# Fitting an antibody to a FeoA-like domain

An arginine on one strand of the target reaches both chains of the starting antibody, meeting acidic side chains, hydrophobic side chains and backbone. The target is a ferrous iron transporter FeoA-like domain-containing protein from Clostridia.

Target sequence: MKLYEGKIGRTYIVESVLVEQKITRRLEALGVNEQTPITIMNKKGSGTLIIKVRGTRLALGRRIAEGIDMREARPDEWR

Starting Fv: VH: QVQLVQSGAEVKKPGASVKVSCKGSGYTFAYLQMHWVRQAPGQRLEWIGEIIPNHGLTYYNQKFKGRVTLTVDISASTAYMELSSLRSEDTAVYYCAREYVREDDWRGLDVWGQGTLVTVSS VL: DVVMTQSPLSLPVTPGEPASISCRSSQSLSEEFLVILLNWYLQKPGQSPQLLIYGVSNRASGVPDRFSGSGSGTDFTLKISRVEAEDVGVYYCMQLTQAPLTFGQGTKVEIK

All structures and binding outcomes here are computed, and only experiments could confirm them.

Numbering runs sequentially along each chain. Binder residues are marked VH or VL, while unmarked residues, like that arginine, R57, belong to the target. Each candidate is built on and compared with the working design, the best so far.

## Candidate 1

Problem: VH Q33 rests on M41, VH E50 forms salt bridges with K52 and R57, and VL L96 contacts R57. Does VH Q33A/VH E50R/VL L96I improve predicted binding?

Solution: No, predicted binding declines sharply, and no reliable pose emerges. Placing arginine beside two positive residues is a likely cause, though the edits are not separated.

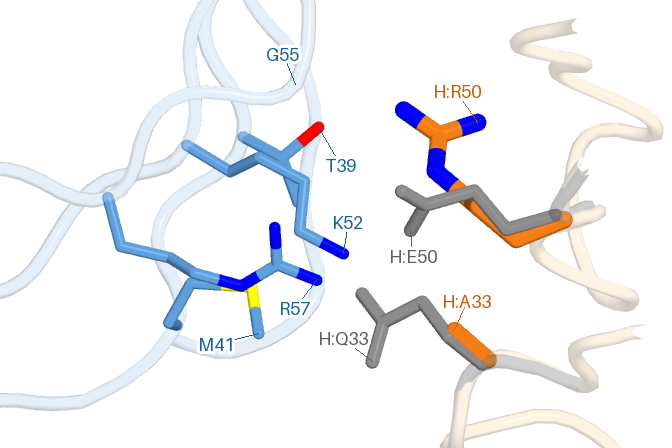
VH E50R/VH Q33A on the earlier pose near K52 and R57, with old side chains gray, new ones orange and target residues blue. In every panel, a dashed line is a polar contact in that particular model; the text counts only contacts that most of the models share.

## Candidate 2

Problem: VH N54 grazes G9, VH R102 grazes N42, and VL L37 lies against R57. How does VH N54Y/VH R102S/VL L37A affect the bound state?

Solution: The modelled bound state is stabilised, and all three edits enter the working design. VH Y54 lies against R10 and P75 and makes a backbone hydrogen bond to R79. VH S102 only brushes the target, and VL A37 lets go. Neighbouring VH H55 gains A73 and R74, so a better grip on the target's C-terminal tail may explain the gain.

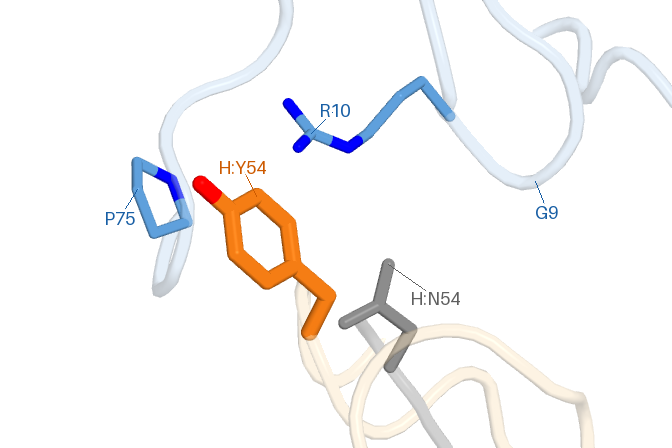
VH N54Y beside G9, R10 and P75.

## Candidate 3

Problem: VH E99 pairs with K52 and R57, VL E32 skims R26 and L30, and VL T97 bonds backbone to backbone with R57. How does VH E99P/VL E32N/VL T97L affect the favourability of binding?

Solution: Computed favourability drops steeply, leaving the pose uncertain. Proline removes a charge partner for K52 and R57 and may also distort CDR-H3.

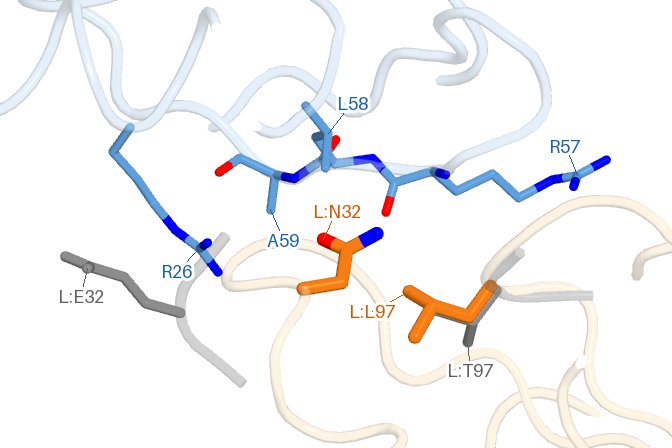
VL T97L/VL E32N on the earlier pose near R26 and R57.

## Candidate 4

Problem: VH E99 holds those same salt bridges, while VH D105 and VL E31 lightly touch N42 and R26, respectively. Is VH E99K/VH D105N/VL E31D positive, negative or null for affinity?

Solution: Strongly negative, by prediction, with no dependable pose. The other edits are conservative, so suspicion falls on VH K99, which K52 and R57 should repel.

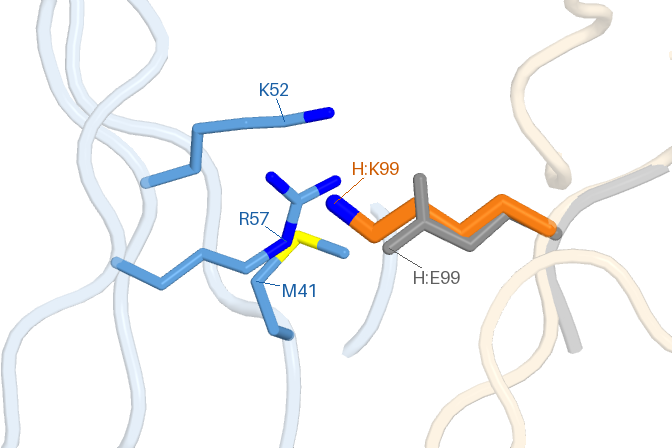
VH E99K on the earlier pose near M41, K52 and R57.

## Candidate 5

Problem: VH Y31 contacts R10, VH H55 hydrogen-bonds to T11 and the tail, and VH E99 bridges K52 and R57. Does VH Y31L/VH H55I/VH E99W improve predicted binding?

Solution: No, predicted binding is far weaker, and the binder cannot be placed with confidence. Isoleucine lacks histidine's hydrogen-bonding groups and tryptophan lacks glutamate's charge; either loss could matter.

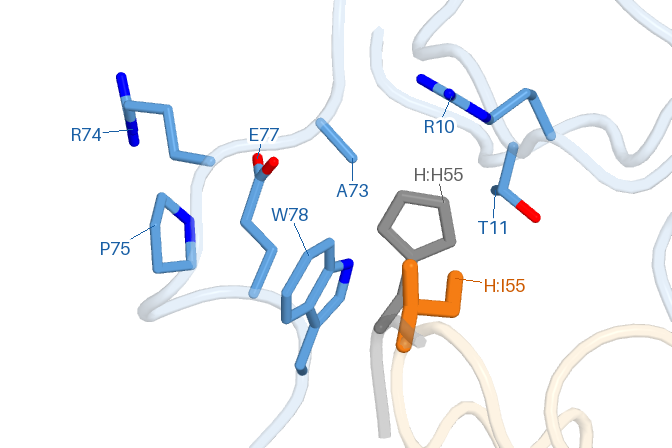
VH H55I among T11, A73, R74 and W78.

## Candidate 6

Problem: VH W106 presses against N42, I50 and R57, and VL L101 just reaches R57. What does VH W106L/VL L101D do to the bound state?

Solution: It is predicted to be stabilised, and both edits carry forward. Neither new residue makes a lasting contact, but the pose shifts, bringing VH H55 to G9 and VH L57 to T39. Less bulk may let the binder settle differently, though the contacts offer no clear explanation.

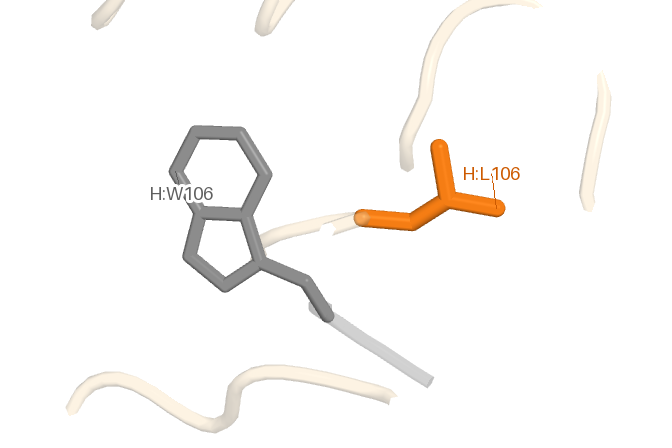
VH W106L, with the old binder laid onto the new pose.

## Candidate 7

Problem: VH Y59 lies across K52, R54 and G55, and VL T97 now only skims T56 and R57. How does the favourability of binding respond to VH Y59F/VL T97D?

Solution: Computed favourability falls a long way, and no trustworthy pose remains to show why. Losing the tyrosine hydroxyl or altering the shape of CDR-L3 could contribute.

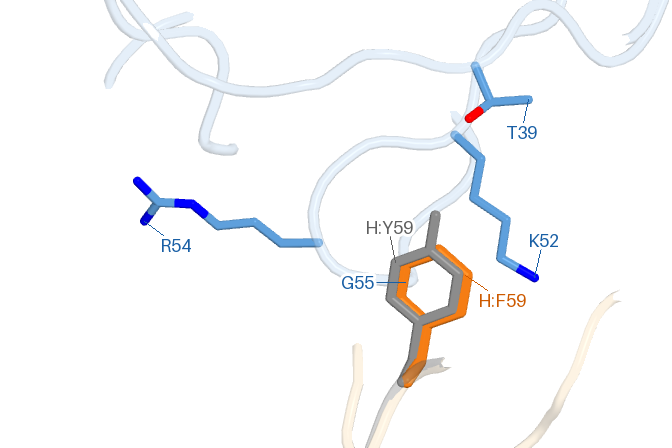
VH Y59F on the earlier pose near K52, R54 and G55.

## Candidate 8

Problem: VH G56 grazes R79, VH T58 has no regular partner, and VH D105 engages N42, K44 and I50. Is VH G56E/VH T58H/VH D105L positive, negative or null for affinity?

Solution: The prediction is strongly negative, with the pose unresolved. Leucine cannot keep the hydrogen bond to N42 or the salt bridge to K44, and replacing glycine may strain CDR-H2.

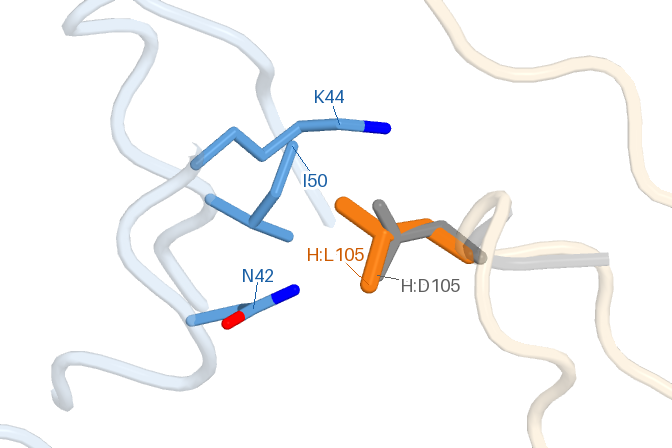
VH D105L on the earlier pose near N42, K44 and I50.

## Candidate 9

Problem: VH Q33 hydrogen-bonds to K52, VH V101 brushes R57, and VL E31 forms a salt bridge with R26. Does VH Q33I/VH V101F/VL E31Q improve predicted binding?

Solution: Yes, predicted binding improves, and this becomes the working design. In a shifted pose, VH F101 covers I8, G9 and M41, VH I33 leans on K52, and VL Q31 loses contact. Added hydrophobic burial plausibly outweighs the lost polar bonds.

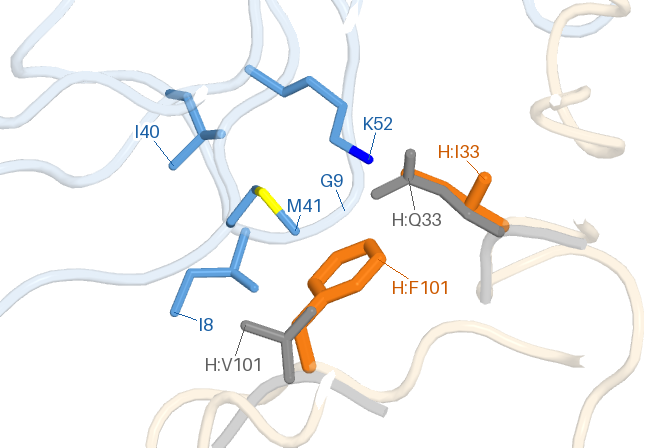
VH V101F/VH Q33I near I8, M41 and K52, with the old binder laid onto the new pose.

## Candidate 10

Problem: VH Y59 hydrogen-bonds to the R54 backbone, VH F101 covers I8, G9 and M41, and the VH E103 backbone bonds to N42. How does VH Y59N/VH F101L/VH E103L affect the bound state?

Solution: Its modelled stability is essentially unaltered, so the working design stays. VH N59 still touches R54, VH L101 keeps M41, and VH L103 keeps the backbone bond, which needs no particular side chain. A new salt bridge from VL D101 to R57 may offset the lost contacts.

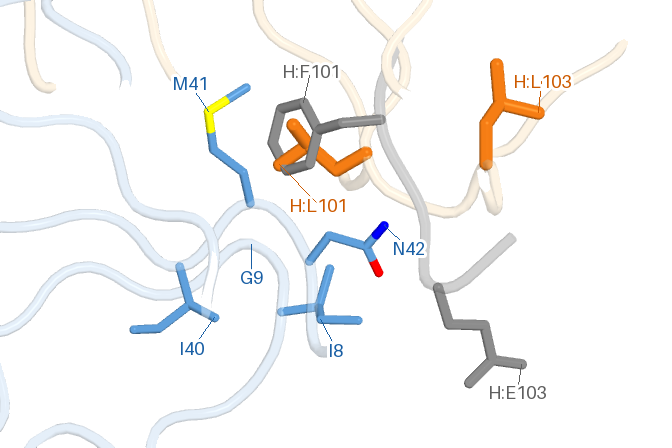
VH F101L/VH E103L near I8, M41 and N42.

## Candidate 11

Problem: VH P53 and VL T97 make backbone bonds to R79 and R57, respectively, and VH F101 sits on I8, G9 and M41. How does VH P53D/VH F101H/VL T97Y affect the favourability of binding?

Solution: It is predicted to fall sharply. VH D53 and VL Y97 lose those bonds, and VH H101 retains only M41. Disturbed backbone pairing and a more polar ring on a hydrophobic patch may both be costly.

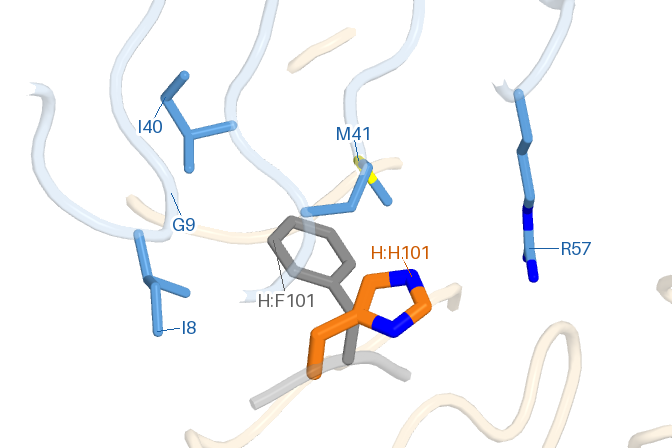
VH F101H near I8, G9 and M41.

## Candidate 12

Problem: VH G56 skims W78 and R79, and VH L106 now nestles against M41, N42 and I50. Is VH G56A/VH L106F positive, negative or null for affinity?

Solution: Negative, as computed. VH F106 trades N42 for R57, VH A56 loses touch with the target, and VH H55 drops backbone bonds to P75 and W78. Extra bulk at either position may loosen the hold on the tail.

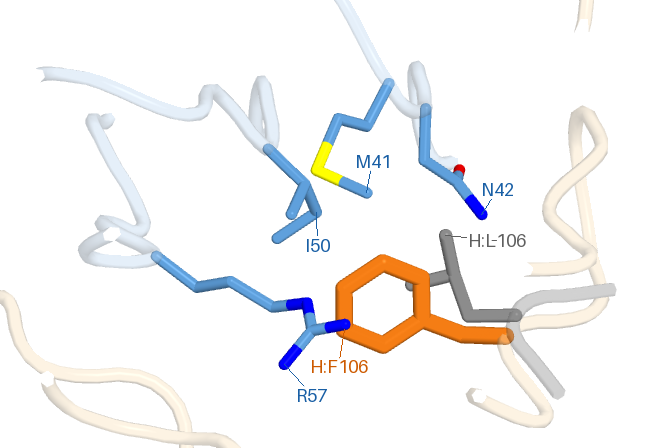
VH L106F among M41, N42, I50 and R57.

## Candidate 13

Problem: VH G56 borders the tail, VL L96 rests on R57, and VL T97 bonds to the R57 backbone. What does VH G56R/VL L96R/VL T97S do to the bound state?

Solution: The modelled bound state is destabilised. VH R56 reaches D76 and VL S97 preserves the backbone bond, but VL R96 brings positive charge close to K52 and R57. Repulsion is a likely contributor.

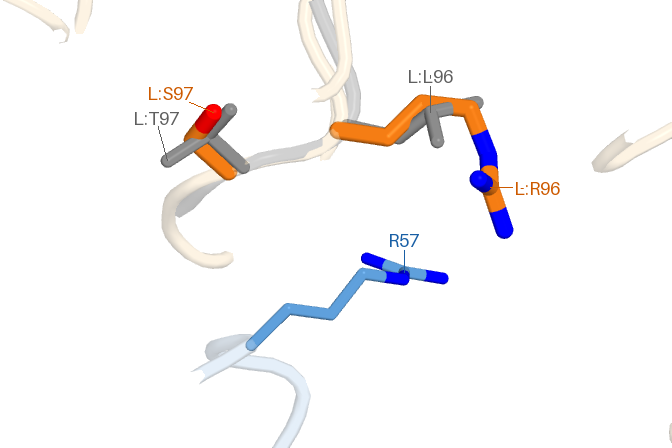
VL L96R/VL T97S beside R57.

## Candidate 14

Problem: VH Y54 engages P75 and R79, VH L57 lies on P37 and W78, and VL T97 pairs with the R57 backbone. How does the favourability of binding respond to VH Y54D/VH L57M/VL T97L?

Solution: Predicted favourability goes far down. VH D54 gains a salt bridge with R10, VH M57 adds T11, and VL L97 keeps its bond. However, VH H55 loses hydrogen bonds to T11, R74 and P75, suggesting that this network is worth more than the new charge pair.

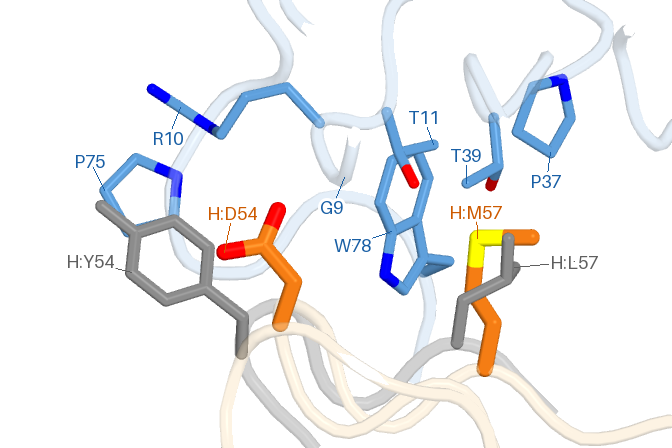
VH L57M/VH Y54D near R10, P37, P75 and W78.

## Candidate 15

Problem: VH H55 bonds to T11 and the tail, VH G56 grazes W78 and R79, and VH L106 contacts M41, N42 and I50. Is VH H55W/VH G56Q/VH L106K positive, negative or null for affinity?

Solution: The expected effect is negative. VH W55 spreads over the tail and hydrogen-bonds to T11, but lacks histidine's backbone pairing, while VH Q56 hardly reaches W78. VH K106 gives up hydrophobic contact and sits near K44, probably adding repulsion.

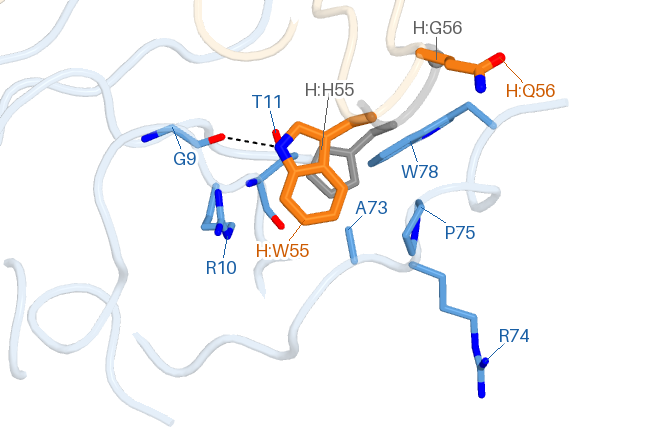
VH H55W/VH G56Q near T11, R74, P75 and W78.

## What the target asks of a binder

Candidate 9 is the best overall, with a confidently modelled interface and far better predicted binding than the start. It carries VH Q33I/N54Y/V101F/R102S/W106L and VL E31Q/L37A/L101D.

Final Fv: VH: QVQLVQSGAEVKKPGASVKVSCKGSGYTFAYLIMHWVRQAPGQRLEWIGEIIPYHGLTYYNQKFKGRVTLTVDISASTAYMELSSLRSEDTAVYYCAREYFSEDDLRGLDVWGQGTLVTVSS VL: DVVMTQSPLSLPVTPGEPASISCRSSQSLSQEFLVIALNWYLQKPGQSPQLLIYGVSNRASGVPDRFSGSGSGTDFTLKISRVEAEDVGVYYCMQLTQAPDTFGQGTKVEIK

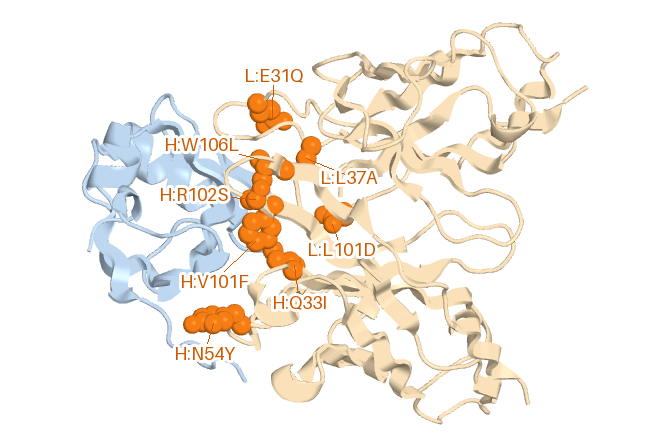
The final complex, with the target pale blue, the binder pale orange and side chains that differ from the start as orange spheres.

The predictions favour acidic residues facing the target's basic centre: VH E50 at K52, and VH E99 at both K52 and R57. Around them they favour hydrophobic side chains, with isoleucine at VH 33, phenylalanine or leucine at VH 101, and leucine at VH 106. VL F33 sits against I23, L27, L30, L60 and I64, while VL V35 pairs with the R57 backbone. Neither is varied, so their importance is inferred from contacts alone.

At the tail, the favoured arrangement is an aromatic VH Y54, a hydrogen-bonding VH H55 and a flexible VH G56. The predictions argue against positive charge near K44, K52 or R57, and against trading backbone hydrogen bonds for extra side-chain contact. Every candidate replacing VH G56, VH E99 or VL T97 fares worse, although always alongside other edits, so keeping them is prudent rather than proven necessary.